# Side-chain replacements in an antibody Fv modelled against a TusA family sulfurtransferase

The target was a bacterial sulfurtransferase of the TusA family.

Target sequence: MLDGSGLPLTCANLTPLMKERIRELQSGQVLEVLADDPAAREGVPAWSRLTGNELLATVELDADRTRFYLRKK

Starting Fv, with VH and VL each numbered sequentially: VH: QVQLVESGGGLVQPGGSLRLSCAASGLTFSDYHMNWVRQAPGKGLEWVSVIFTDGDTLYADSVKGRFTISRHNSKNTLYLEMNSLRPEDTAVYYCARESPDTIHTLDVWGQGTTVTVSS VL: DIQLTQSPSSLSASVGDRVTITCQASQDIRDLLNWYQQKPGKAPKLLIYDATTLQTGVPSRFSASGSGTDFTFTISSLQPEDIATYYCQHPSPTNPNLITFGGGTKVEIK

All structures and changes in binding described here were computed, and none was measured.

## CDR-H3 and its neighbouring loops

The first variant carried VH Asp101Asn in CDR-H3: a much better binder, by prediction. The aspartate had made no stable contact, whereas the asparagine packed against target Gln29 and formed a main-chain hydrogen bond with target Val30. A neutral amide is cheaper to strip of water than a carboxylate, which may have let the loop settle against this strand. Elsewhere, VL Asp50 gained a salt bridge to target Arg71, and some packing on target Leu56 and Leu61 was lost. This variant became the template, the design on which further replacements were made.

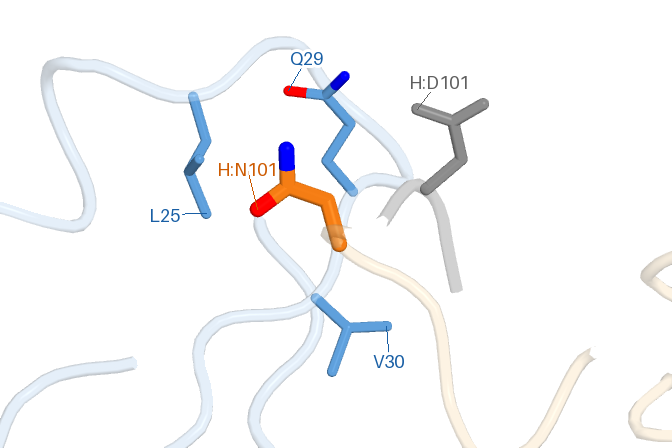
VH Asp101Asn beside target Leu25, Gln29 and Val30, with the old binder laid onto the new pose; the old side chain is gray, the new one orange and target residues blue. These views use one predicted model apiece and draw its polar contacts as dashes; the text counts only contacts that most of the models share.

The next variant combined VH Phe52Gly and Asp56Gln in CDR-H2, and was predicted to fall far behind the template. Phe52 had rested against target Arg67, while Asp56 had formed salt bridges with target Arg65 and Arg67. The variant could not be placed reliably, so its contacts were unknown. Removing both a ring and a negative charge plausibly left the arginines poorly matched, though neither replacement could be blamed alone.

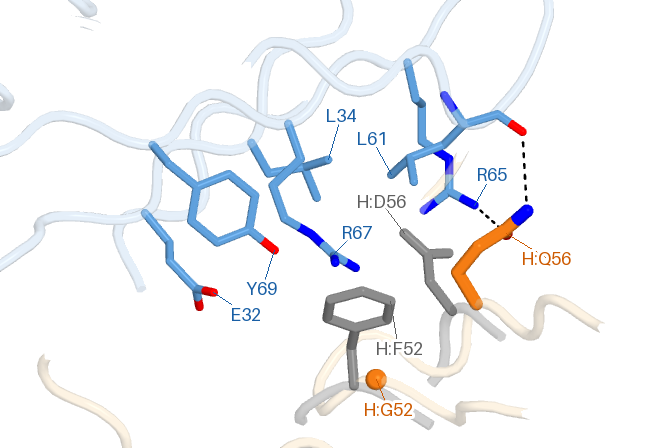
VH Phe52Gly and Asp56Gln, with target residues including Leu61, Arg65 and Arg67.

Introduced together, VH Ile103Val in CDR-H3 and VL Leu32Gly in CDR-L1 produced a loss in predicted binding. Ile103 had packed against target Tyr69, and valine still did so, also reaching target Val30 and Leu56. Glycine, however, gave up the contact between VL Leu32 and target Leu56, and the bridge from VL Asp50 to target Arg71 disappeared. Uncovering the target leucine was a reasonable explanation, but a cost from valine could not be excluded.

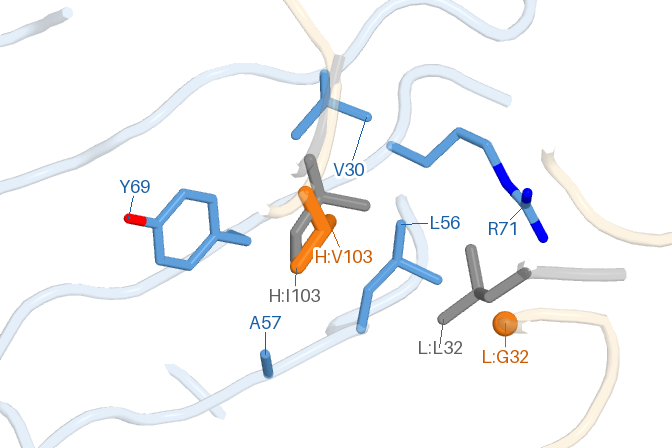
VH Ile103Val and VL Leu32Gly, with target Val30, Leu56, Ala57, Tyr69 and Arg71.

For VH Asn101Gly, the computed verdict was that binding worsened. Glycine kept the main-chain hydrogen bond to target Val30 but lost the packing on target Gln29, and a new contact between VL Pro93 and target Ala57 did not compensate. Asparagine thus seemed to offer more than the removal of a charge, perhaps through its own packing or by leaving the loop less flexible than glycine would.

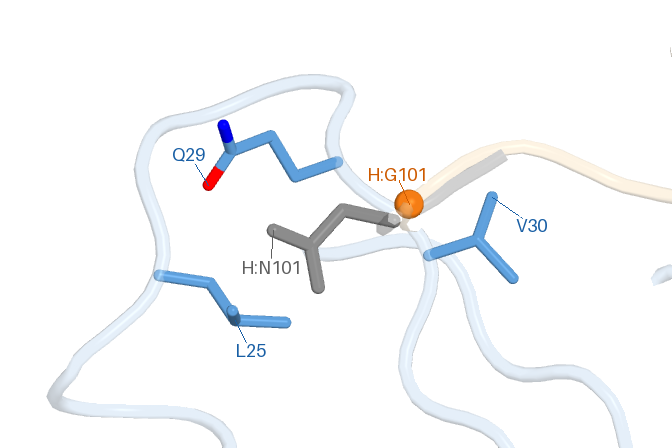
VH Asn101Gly beside target Leu25, Gln29 and Val30.

The prediction for VH Phe52Asp with Ile103Tyr was a large loss. In the template these positions had packed against target Arg67 and Tyr69, respectively, but the variant yielded no trustworthy pose. Aspartate may have been a poor substitute for a ring despite the nearby arginine, or tyrosine may have been too bulky at position 103.

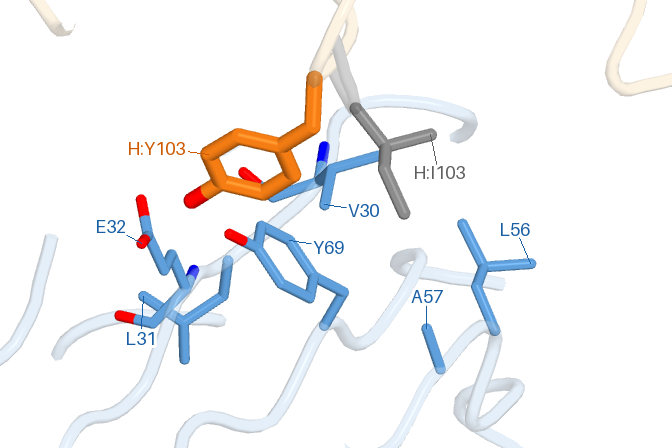
VH Ile103Tyr, with the variant laid onto the earlier design's pose, near target Val30, Glu32, Leu56 and Tyr69.

## The VL loops facing target Arg71

VL Asp31Pro, in CDR-L1, gave a worse predicted binder. Aspartate had formed a salt bridge with target Arg71, which proline only grazed, although VL Pro93 gained packing on target Ala57. The result suggested that the charge pair was useful, with the caveat that proline also restricts the backbone.

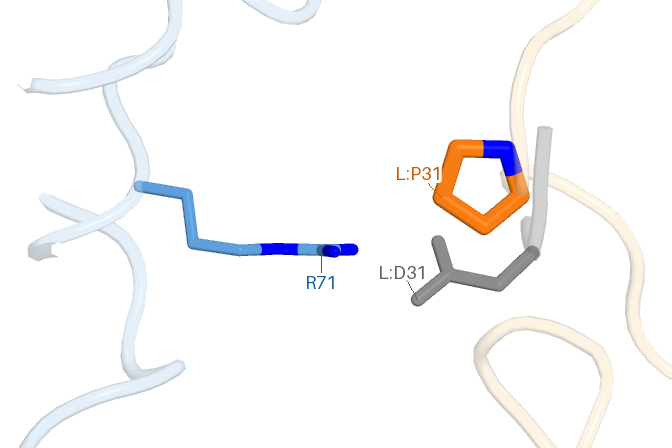
VL Asp31Pro beside target Arg71.

The variant pairing VH Ile103Ala with VL Asp50His in CDR-L2 was a computed regression from the template. Alanine lost the packing on target Tyr69 and only brushed target Val30. Histidine gave up the salt bridge to target Arg71 for marginal contact with target Gly28 and Val30. VL Pro93 picked up target Ala57 and Tyr69, but the loss of nonpolar bulk, of charge, or of both apparently mattered more. The template still differed from the start only by VH Asn101.

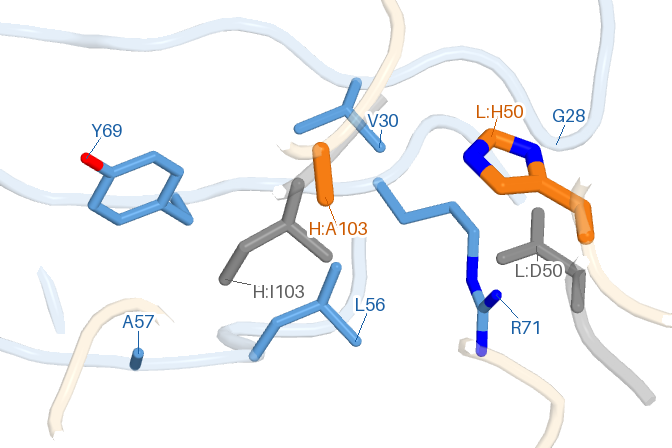
VH Ile103Ala and VL Asp50His, with target Gly28, Val30, Tyr69 and Arg71.

## The VH loops around target Tyr69

Introduced into the template, VH His104Phe in CDR-H3 produced a gain in predicted binding. Histidine had made only glancing contact with target Tyr69, whereas phenylalanine packed against both Tyr69 and target Val59. A wholly nonpolar ring probably suited these neighbours better than a polar imidazole. VH Ile103, VH Leu58 and VL Pro93 also gained packing on target Leu56, Leu61 and Ala57, respectively. The gain came even though VH Asn101 lost its packing and main-chain bond and VH His33 lost its packing on target Glu32. Phe104 was carried forward in the new template.

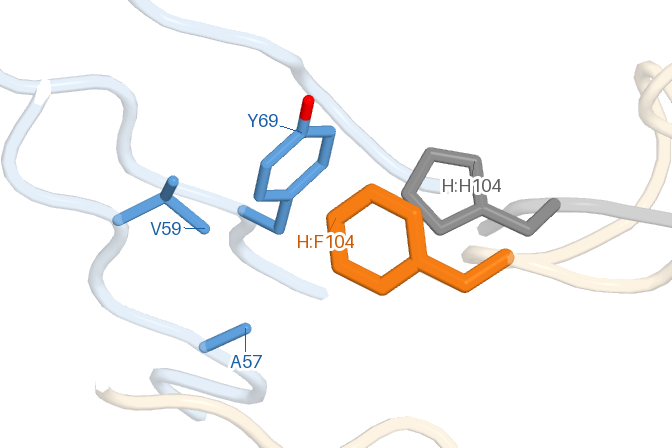
VH His104Phe beside target Ala57, Val59 and Tyr69.

With VH His33Lys in CDR-H1 and VH Phe104His, modelled binding worsened. Lysine turned a hydrogen bond with target Glu32 into a salt bridge, and VH Asn101 recovered its contacts. The restored histidine hydrogen-bonded to target Tyr69 but lacked the packing of phenylalanine on Tyr69 and Val59. Given the preceding variant, that reversion probably contributed to the loss; the effect of lysine alone remained unknown.

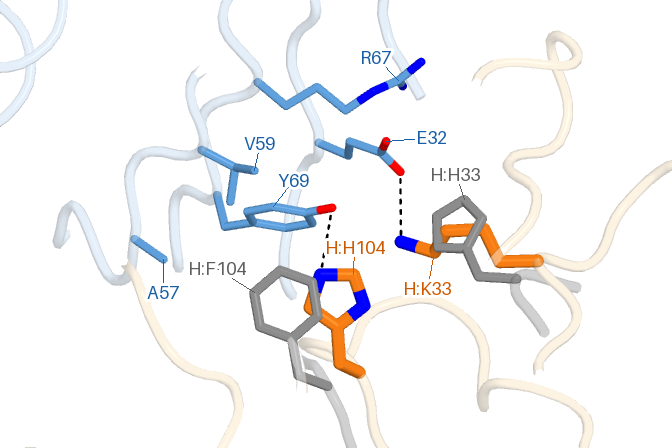
VH His33Lys and Phe104His, with target Glu32, Val59 and Tyr69.

The computed outcome for VH Ile103Ser was a large loss. Isoleucine had packed against target Leu56 and Tyr69, while serine scarcely reached those residues or target Val30. Added packing by VH His33 and Phe104 did not make up the difference. Because this replacement stood alone, it gave direct evidence that the position mattered, presumably because a small polar side chain left a hydrophobic patch unfilled.

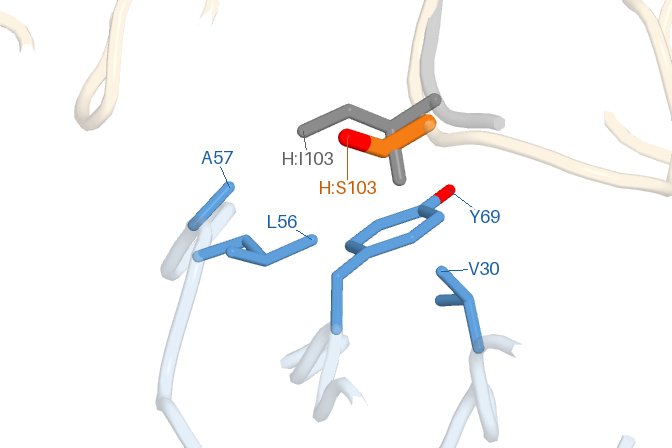
VH Ile103Ser beside target Val30, Leu56, Ala57 and Tyr69.

VH Phe52Trp, together with VH Ser99Pro in CDR-H3, gave a better predicted binder. Tryptophan kept the packing on target Arg67, extended it to target Leu61 and hydrogen-bonded to target Tyr69, as its larger ring and indole NH allow. Neither residue at position 99 made a stable contact, though proline may have stiffened the loop, so the credit could not be divided. VH Asn101 regained its contacts with target Gln29 and Val30, while VH Leu58 and Phe104 lost their packing on target Leu61 and Val59, respectively. Both replacements entered the template.

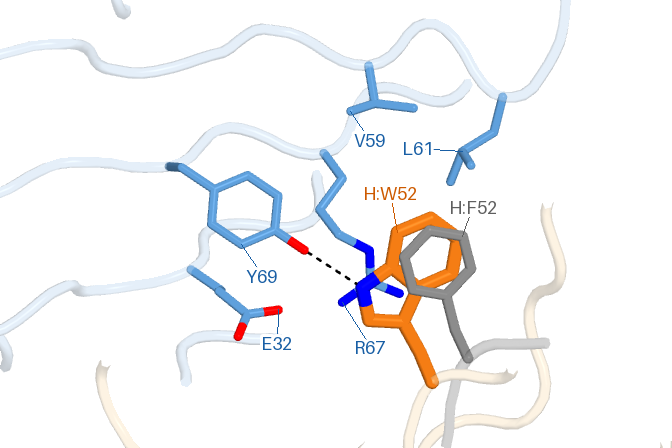
VH Phe52Trp among target Glu32, Val59, Leu61, Arg67 and Tyr69.

## CDR-L3, CDR-L1 and the adjoining VH contacts

The variant with VL Asn95Thr in CDR-L3 showed essentially no predicted change from the template. Neither side chain engaged the target consistently, so exchanging one small polar residue for another probably had little to disturb. The replacement was not kept.

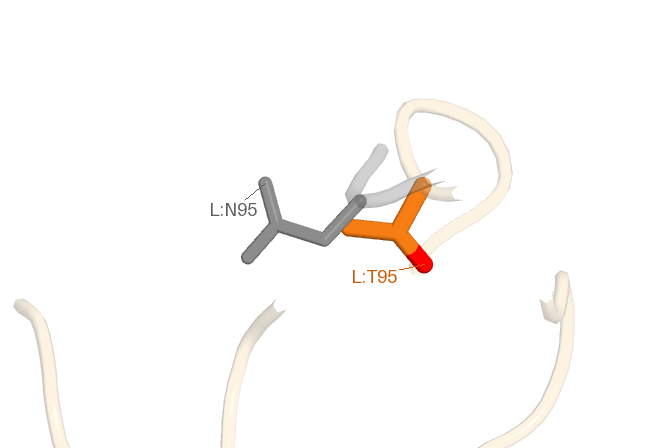
VL Asn95Thr, with no target residue close enough to be drawn.

Made in the same template, VH Ile103Val and VL Asp31Asn produced a loss in predicted binding. Valine preserved the packing on target Leu56 and Tyr69, while asparagine reduced the salt bridge with target Arg71 to a hydrogen bond. VH Trp52 lost its bond to target Tyr69, and VH Asn101 shifted from target Gln29 and Val30 to Glu32. A need for charge at VL position 31 would agree with the proline result, although the shorter valine might also have contributed.

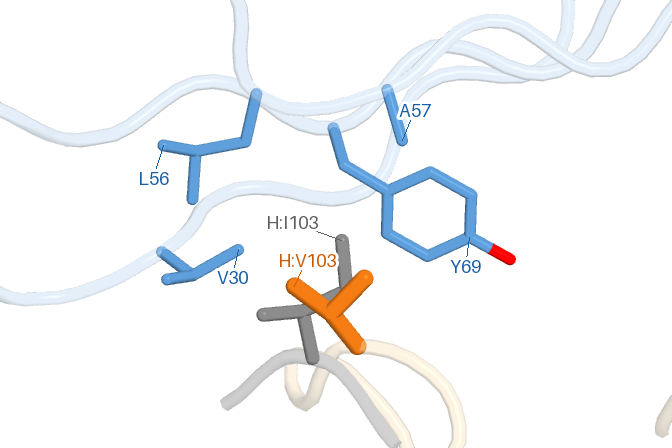
VH Ile103Val beside target Val30, Leu56, Ala57 and Tyr69.

For VH Phe104Lys with VL Asp31Trp, the computed verdict was much weaker binding. Lysine made little contact with target Tyr69, where phenylalanine had packed. Tryptophan lay against target Leu56 and Arg71 but could not replace the salt bridge to the arginine. In addition, VH Glu98 came close to the like-charged target Glu32, and VH Asn101 lost its packing on target Gln29. Each replacement removed an interaction that earlier variants had favored, so both may have been costly.

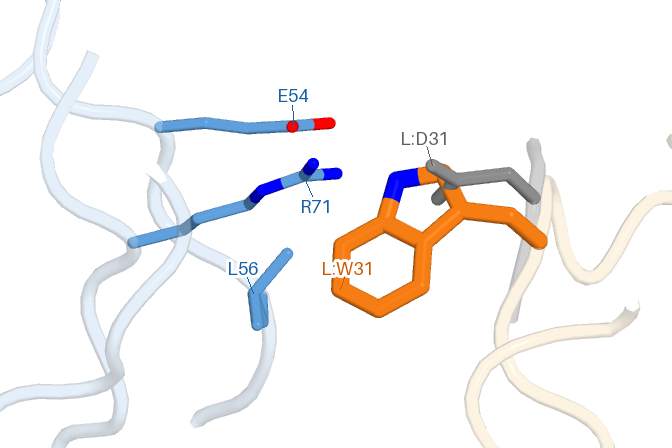
VL Asp31Trp beside target Glu54, Leu56 and Arg71.

The prediction for VH Asp54Glu in CDR-H2 with VH Phe104Tyr was a loss. Glutamate kept the packing on target Met1 and the salt bridge to target Arg67, and also reached target Leu34. Tyrosine packed on target Tyr69 as phenylalanine had. Target Arg67 gained a hydrogen bond from VH His33 but lost its bridge to VH Asp56. That rearrangement or the added hydroxyl may have been responsible, but the contacts did not clearly explain the result.

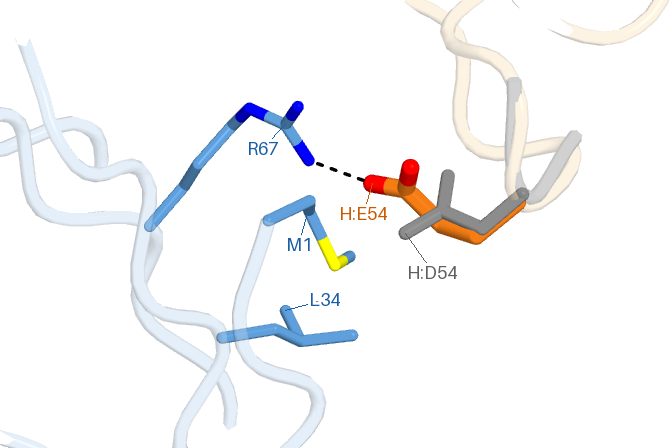
VH Asp54Glu beside target Met1, Leu34 and Arg67.

## What the target asks of a binder

The best design carried VH Phe52Trp, Ser99Pro, Asp101Asn and His104Phe, with VL unchanged. It was predicted to bind much better than the starting Fv, and its interface was modelled with confidence.

Final sequence: VH: QVQLVESGGGLVQPGGSLRLSCAASGLTFSDYHMNWVRQAPGKGLEWVSVIWTDGDTLYADSVKGRFTISRHNSKNTLYLEMNSLRPEDTAVYYCAREPPNTIFTLDVWGQGTTVTVSS VL: DIQLTQSPSSLSASVGDRVTITCQASQDIRDLLNWYQQKPGKAPKLLIYDATTLQTGVPSRFSASGSGTDFTFTISSLQPEDIATYYCQHPSPTNPNLITFGGGTKVEIK

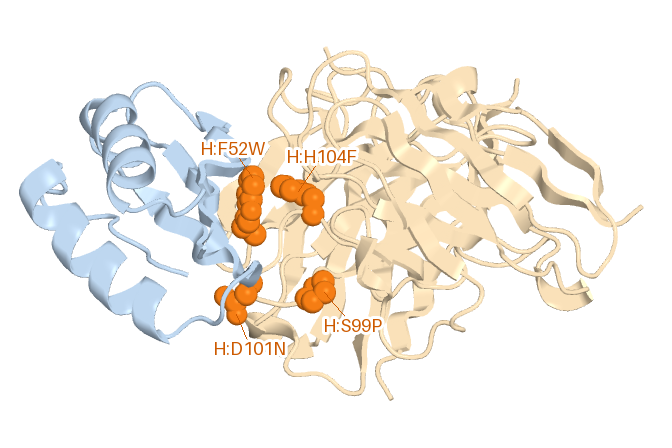
The final complex, with the target pale blue, the binder pale orange and side chains that differ from the start as orange spheres.

The predictions favored nonpolar cover for target Leu56 and Tyr69, supplied by isoleucine at VH 103, phenylalanine at VH 104 and leucine at VL 32. Beside target Gln29 and Val30, they preferred asparagine at VH 101 to either aspartate or glycine. Against target Leu61 and Arg67, they favored an aromatic ring at VH 52, with tryptophan performing best in the company of VH Pro99.

Around this packing, the favored designs kept complementary charges: VL Asp31 for target Arg71, and VH Asp54 and Asp56 for target Arg67, with Asp56 also serving target Arg65. VH His33 bonded to target Glu32, and VL Arg30, which was never varied, paired with target Glu54.

The predictions argued against small or polar residues at the hydrophobic positions and against removing the acids that faced the target's arginines, although much of that evidence came from paired replacements. Extra contacts elsewhere did not rescue the variants that gave up these interactions.